# Substitutions in an antibody Fv directed at lactoylglutathione lyase

The target was a bacterial lactoylglutathione lyase.

Target sequence: MRYLHTMIRVGNIERSVKFYKEALGFRVVRQEDHDEGKFTLVFLQSTAGEDRYAPQIELTYNWGVDTYEMGTAYGHVAYHVESMDEAVKKIEAAGFKLSYGPGRSPDGKKAMAFVQDPDGYKIELLEG

Starting Fv, numbered sequentially along each chain: VH: QVQLVQSGAEVKKPGSSVKVSCKASGYTDKDYNNSWVRQAPGQGLEWMGRIYSVTGFINYAQKFQGRVTITADKSTSTAYMELSSLRSEDTAVYYCARREYPKKKKKLREYWGQGTTVTVSS VL: QSVLTQPPSASGTPGQRVTISCSGSSSIIRNNLINWYQQLPGTAPKLLIYDNNKRLRGVPDRFSGSKSGTSASLAISGLQSEDEADYYCAAKDLKRSITVFGGGIKLTVL

Structure prediction before any mutation:
Amino acid sequence: MRYLHTMIRVGNIERSVKFYKEALGFRVVRQEDHDEGKFTLVFLQSTAGEDRYAPQIELTYNWGVDTYEMGTAYGHVAYHVESMDEAVKKIEAAGFKLSYGPGRSPDGKKAMAFVQDPDGYKIELLEG
Amino acid sequence: QVQLVQSGAEVKKPGSSVKVSCKASGYTDKDYNNSWVRQAPGQGLEWMGRIYSVTGFINYAQKFQGRVTITADKSTSTAYMELSSLRSEDTAVYYCARREYPKKKKKLREYWGQGTTVTVSS
Amino acid sequence: QSVLTQPPSASGTPGQRVTISCSGSSSIIRNNLINWYQQLPGTAPKLLIYDNNKRLRGVPDRFSGSKSGTSASLAISGLQSEDEADYYCAAKDLKRSITVFGGGIKLTVL
């Protein structure tokens, strides 16, 4: 069993693609336009190294739907960063900001931070 | 409503390149894809590639991989197809096709350009 | 390479129902969405049917699409003289974001 992707619904595909490409440095690896269903799928993955098994984030844009109820049950997805300072610099250069940190993980061993994507999906960044 | 206007006919020498433009006029949306399709004289349709305007994601037919470059300029609603290393077999009519995804109307719309004749002769 | 095969020609008389076929491997027909295009002489192609059987807005309901097994079909009921054209099937592979056309079929209305 291999983990393939996490899917999230987004209200604006251009805005979300900008965030994942420019703020997080991901690349688009697949796009599907579903004419009958009236939705677009965009798949992105990290470019930090070559890994043909790298998990992906799947952005689902339902045409004409610009908001979703997030509820209370969603937590976050976490990504490793080689340098917290460089990650924060890239996020800020793309016009986004952290929602927490940078700080230390609860055990004090790792630098950590949070950012939200444009639809409010929480993302944890961990150095180390 | 929306019209796709392609650049004019071209006569090219073997080994050269051609770049065909496809401009959407009238009411347009920013979210679209453009496909390029060619038709040699007396032959069928041959799909060359597609670009998505929002992501810039592109796929080419394997036959044209390495010779074709498809681009789009969202600010002018213009798509481009450039074919390099031309040979006589590339003589054809080149069509652009645009599929728009209006956010609020949820209607599928597909438009075709008038075609651009490219003649490759020595 | 996966190939869509269409007969080179077909004919009918006004008022008839004609069926235009498109065949391929079971994988190409089963795993892809089939579109149908009409090309009148001297003009650009026009999309008639998308996603196997959905008519584009403005296409008369006498045009219908279907697929089964290793083939897809475009049916034209109540054949009219203006239906004389070339017809192409196309397979749209959503995951690879590519399209492949069949060879086309010339429909003559006698």

All structures and binding effects described here were predicted by computation, not measured.

## CDR-H2 and the surrounding loops

The first step was VH V54→I/F57→Y, in CDR-H2. V54 had rested against target helix residues I13 and E14, and F57 against target strand residues V28, V29 and R30. According to the prediction, the pair made the Fv better at holding the target, and the variant became the parent. I54 touched only E14, while Y57 kept the strand contacts, reached target Q31 and hydrogen-bonded to the V29 backbone. Adding a hydroxyl while retaining the ring plausibly helped, although neither substitution was tested alone.

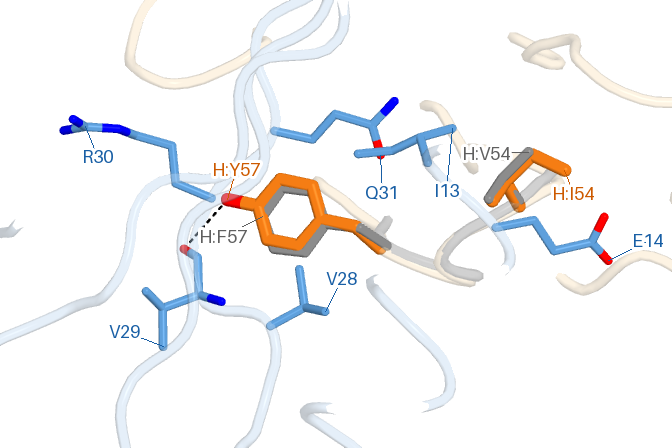
VH V54→I/F57→Y with target I13, E14 and V28 to Q31, showing old side chains in gray, new ones in orange and target residues in blue. In every panel, a dashed line is a polar contact in that particular model; the description keeps to bonds found in a majority of the models.

In VL L33→F/K95→S, L33 had made no stable contact and K95 had grazed target R30 and E32. Predicted binding deteriorated sharply, and the parent was kept. F33 met target E36, S95 remained marginal, and VH K106 lost its packing and backbone hydrogen bond with target W63. These changes did not readily explain so large a loss.

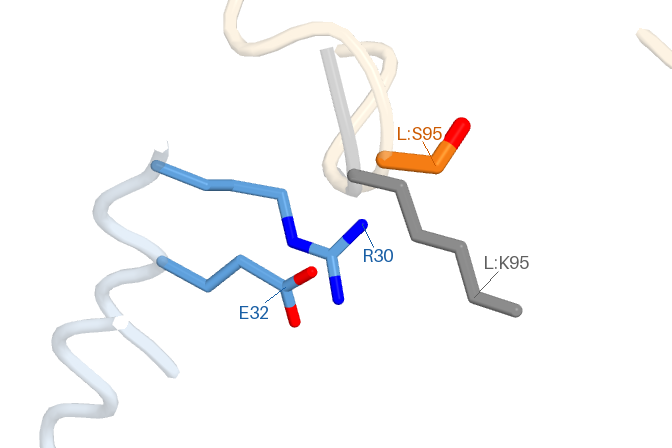
VL K95→S with target R30 and E32.

Next came VH T55→Q/R99→K. T55 had nestled among target V17, V28 and V42 and hydrogen-bonded to Q31, while R99 in CDR-H3 had formed a salt bridge with target D35. Given these substitutions, the Fv was expected to bind far worse, and they were dropped. The variant could not be placed reliably on the target. Glutamine may have been too long and polar for the valine cluster, though lysine may also have replaced arginine poorly.

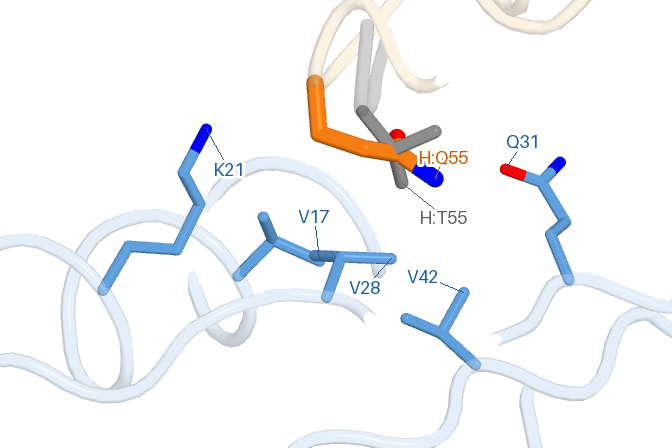
VH T55→Q, overlaid on the parent's pose, with target V17, K21, V28, Q31 and V42.

VH I54→L/T55→A/K103→V/K106→I altered the same threonine and its neighbour on target E14. In CDR-H3, K103 had shared a backbone hydrogen bond with target G64, and K106 had contacted target K38 and W63. Modelled recognition was much poorer, so the parent stood. L54 still met E14, but A55 only brushed target V17, Q31 and V42, V103 had no lasting contact, and I106 scarcely reached K38. Alanine lacks threonine's hydroxyl and probably underfilled the site, but its share of the loss was not isolated.

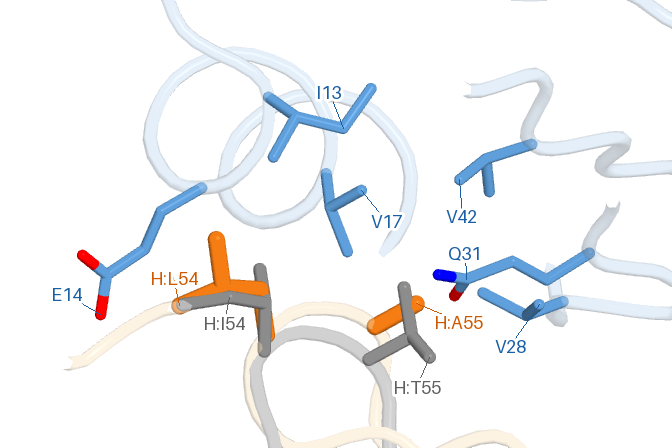
VH I54→L/T55→A with target I13, E14, V17, V28, Q31 and V42.

## CDR-H3, CDR-L3 and the target's acidic stretch

Before VH K30→N/L108→N, K30 had lightly touched target E14 and L108 had lain against target D35. The prediction indicated a weaker hold, and the pair was not retained. N30 made no stable contact, N108 hydrogen-bonded to D35 and touched target W63, and VH Y57 lost target Q31. Removing a positive charge near E14 may have contributed, and the new hydrogen bond apparently did not compensate.

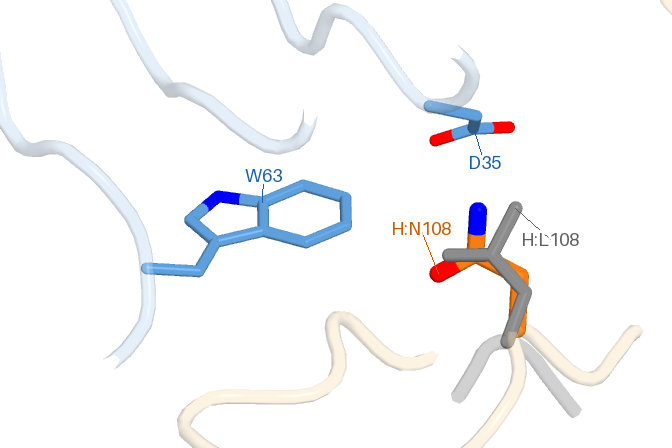
VH L108→N with target D35 and W63.

The following step was VH K106→E/VL L94→K. K106 had engaged target K38 and W63, and L94 had leaned on target H34. Computed binding fell steeply, leaving the parent in place. E106 disengaged, and K94 only skimmed target E32 and H34. VH P102 gained W63, but VH L108 and VL Y50 left target D35, VL D51 lost its bond to the target E36 backbone, and VL K54 approached the like-charged K38. The altered charges may have shifted the Fv along the acidic stretch from E32 to E36.

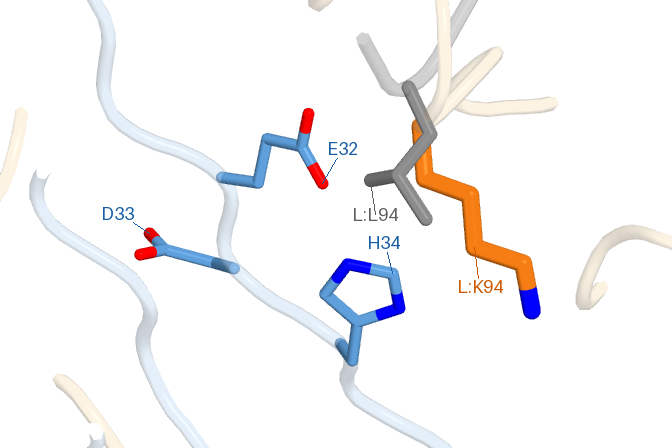
VL L94→K with target E32, D33 and H34.

In VH Y101→Q/VL L33→F/VL S97→Q, Y101 had hydrogen-bonded to target D33 and packed against D33 and W63. L33 had lacked a steady partner, and S97 had grazed target Q31. With these substitutions the Fv was predicted to bind better, and all were carried forward. Q101 hydrogen-bonded to target D35 and kept W63, F33 covered target D35 and E36, and Q97 met target E32.

Target D33 also gained a salt bridge from VH K103 and a backbone hydrogen bond from VL K92. Conversely, VH K74 lost its salt bridge to target E14, VH K106 lost target K38 and its bond to the W63 backbone, and VL K54 neared K38. Broader coverage of the acidic stretch probably outweighed these costs, though no single substitution could be credited.

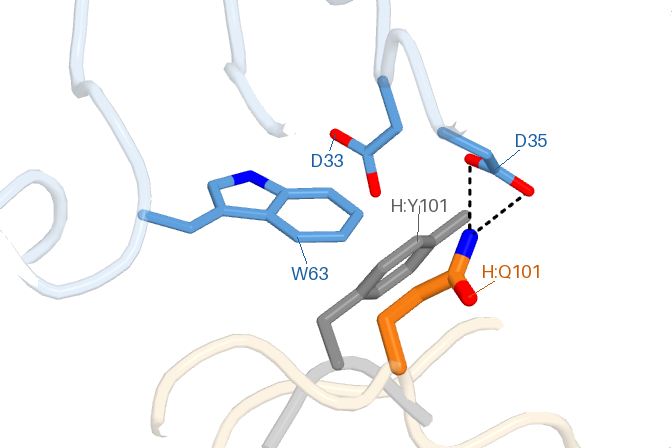
VH Y101→Q with target D33, D35 and W63.

## Along the target strand from V28 to H34

VH Y57→N/VL L94→Y replaced a tyrosine lying across target V29, R30 and Q31 and a leucine now only brushing target D33 and H34. According to the prediction, the Fv held the target far less well, and the variant was set aside. N57 touched only target V28, while Y94 packed against target E32 and made backbone-mediated hydrogen bonds with R30 and D33. VH Q101 moved from target D35 to D33, and VH K103 lost target D33 and W63. Removing the ring from the strand may have cost more than Y94 supplied.

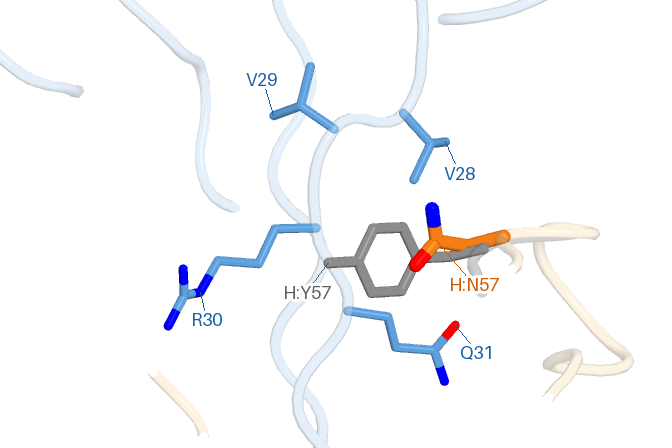
VH Y57→N with target V28, V29, R30 and Q31.

VH K107→I was then combined with VL L94→I/R96→T/I98→A. Of the old residues, only L94 had reached the target, marginally, at D33 and H34. Predicted binding improved, and this variant became the parent. I94 settled against H34, while the others still lacked stable contacts. Isoleucine may have fitted the histidine better, but indirect effects of the other substitutions were also possible.

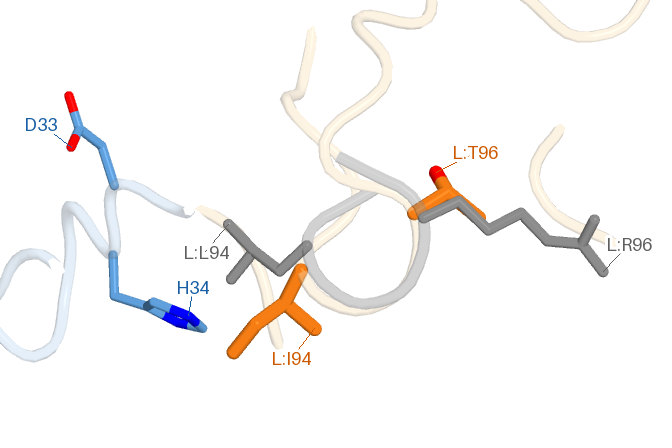
VL L94→I/R96→T with target D33 and H34.

In VH T55→Y/VL N31→Y, T55 had occupied the target's valine cluster and bonded to Q31, and N31 had skimmed target E36. The Fv was expected to bind much worse, so the parent remained. No dependable model of the complex emerged. Tyrosine was probably too bulky at VH 55, consistent with a site sized for threonine, although a contribution from VL Y31 could not be excluded.

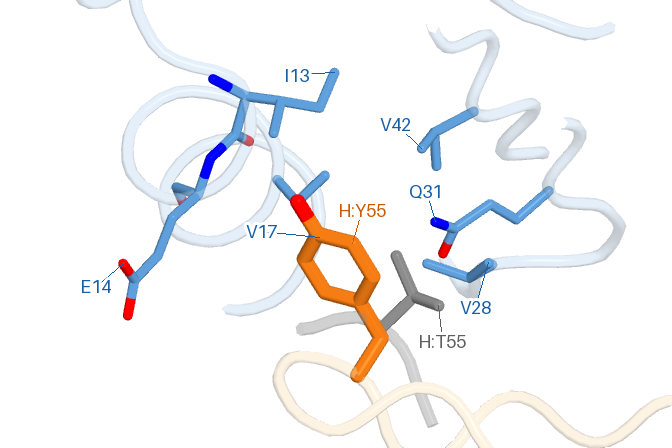
VH T55→Y with target I13, E14, V17, V28, Q31 and V42.

VH Y52→L/VL Q97→N followed. Y52 had rested on target Q31, and Q97 had packed against target E32 and hydrogen-bonded to the D33 backbone. Modelled recognition was markedly poorer, and the pair was discarded. L52 retained Q31, but N97 hardly reached D33. VL K92 lost its own bond to that backbone and VL F33 left target D35. VH T55 gained packing on Q31, VL K95 met E32, and VL K54 moved away from target K38. Asparagine, a methylene shorter than glutamine, may have been unable to sustain the network around D33, though the lost VH ring could also have mattered.

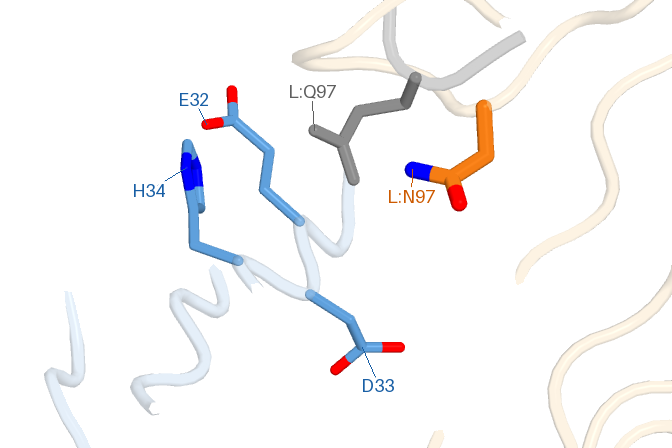
VL Q97→N with target E32, D33 and H34.

## The VL loops around target D35 and E36

Before VH I54→K/VL K92→Y, I54 had touched target E14, and K92 had joined a salt bridge to target D35 with a hydrogen bond to the D33 backbone. The predicted hold was far weaker, and the parent was retained. Without a reliable pose, new contacts could not be assigned. Losing the positive charge beside D35 was a plausible cause, but could not be separated from the VH change.

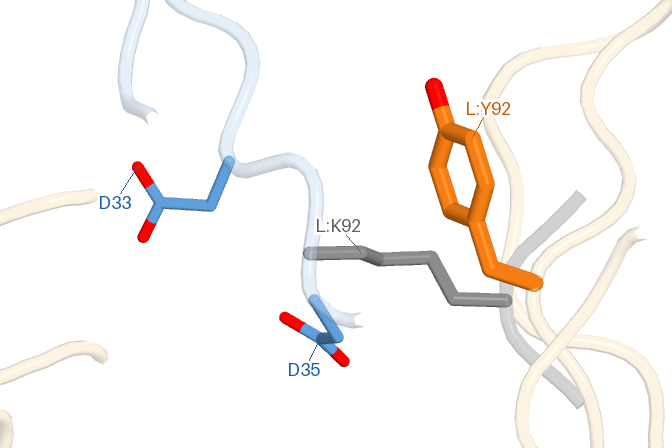
VL K92→Y, overlaid on the parent's pose, with target D33 and D35.

In VL F33→H/D93→E, F33 had covered target D35 and E36, and D93 had made no steady contact. Predicted binding persisted essentially unchanged, and the variant was not adopted. H33 packed against E36 and formed a backbone hydrogen bond with it, while E93 stayed unengaged. VH Q101 gained target W63 and VL D51 a salt bridge to target K38, but VL I94 lost target H34. Histidine's ring seemed able to stand in for phenylalanine's.

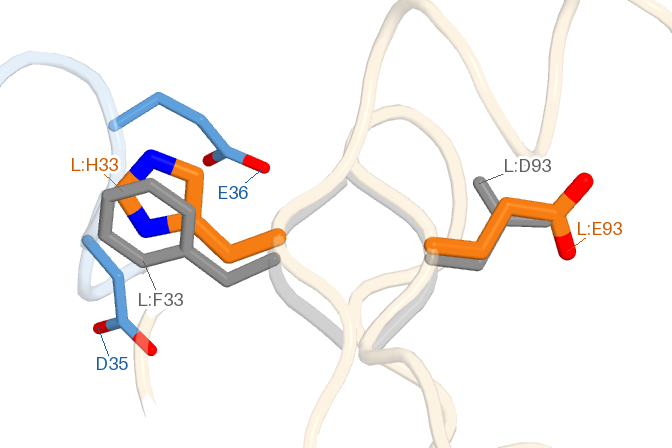
VL F33→H/D93→E with target D35 and E36.

Another step joined VH Y57→V to VL R30→Q/K92→N/Q97→L. Y57 had spanned target V29 to Q31, VL R30 had lacked a partner, and K92 and Q97 had together engaged target E32, D33 and D35. So substituted, the Fv was expected to bind far worse, and the parent stood. V57 touched target V28 and Q31, L97 shifted to target R30, and neither Q30 nor N92 made stable contact. Dismantling the polar network and removing the ring probably both contributed.

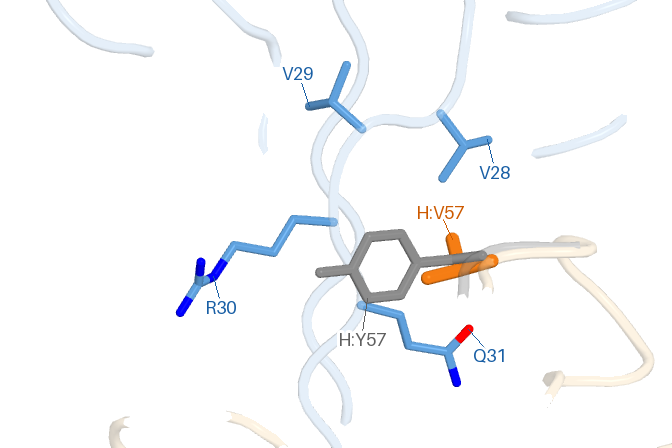
VH Y57→V with target V28, V29, R30 and Q31.

VL N31→S/N32→V replaced adjacent CDR-L1 asparagines that had grazed target E36. Modelled recognition was better, and both substitutions were kept. S31 and V32 still only brushed E36, while VH K30 gained a salt bridge to target E14 and VL I94 lost target H34. The local contacts did not explain the gain, which may have reflected a small change in loop shape or orientation.

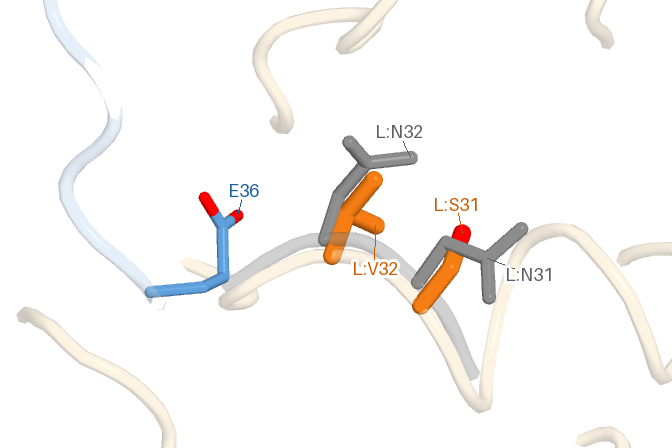
VL N31→S/N32→V with target E36.

## The interface as a whole

That variant was the best overall and was predicted to bind far better than the starting Fv. It carried VH V54→I/F57→Y/Y101→Q/K107→I and VL N31→S/N32→V/L33→F/L94→I/R96→T/S97→Q/I98→A, and its interface was modelled with confidence.

Final Fv: VH: QVQLVQSGAEVKKPGSSVKVSCKASGYTDKDYNNSWVRQAPGQGLEWMGRIYSITGYINYAQKFQGRVTITADKSTSTAYMELSSLRSEDTAVYYCARREQPKKKKILREYWGQGTTVTVSS VL: QSVLTQPPSASGTPGQRVTISCSGSSSIIRSVFINWYQQLPGTAPKLLIYDNNKRLRGVPDRFSGSKSGTSASLAISGLQSEDEADYYCAAKDIKTQATVFGGGIKLTVL

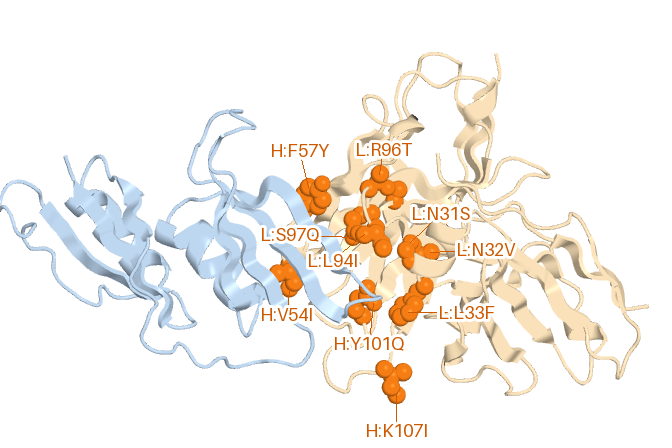
The final complex, with the target in pale blue, the Fv in pale orange and side chains that differ from the start as orange spheres.

On VH, the predictions favored a small, hydroxyl-bearing T55 against target V17, V28, V42 and Q31, flanked by aromatic Y52 and Y57 on the strand. Aliphatic I54 and cationic K30 met target E14, while K103 and K104 rested on target W63 and G64. On VL, they favored cationic K92 at target D35, the long amide of Q97 sharing the target D33 backbone with K92, and a ring at position 33 over target E36.

The predictions argued against enlarging or shrinking VH T55, removing the rings at VH 52 and 57, shortening VL Q97 or neutralizing VL K92. New contacts elsewhere did not rescue such variants. Because every step combined substitutions, these preferences remained inferences about individual positions.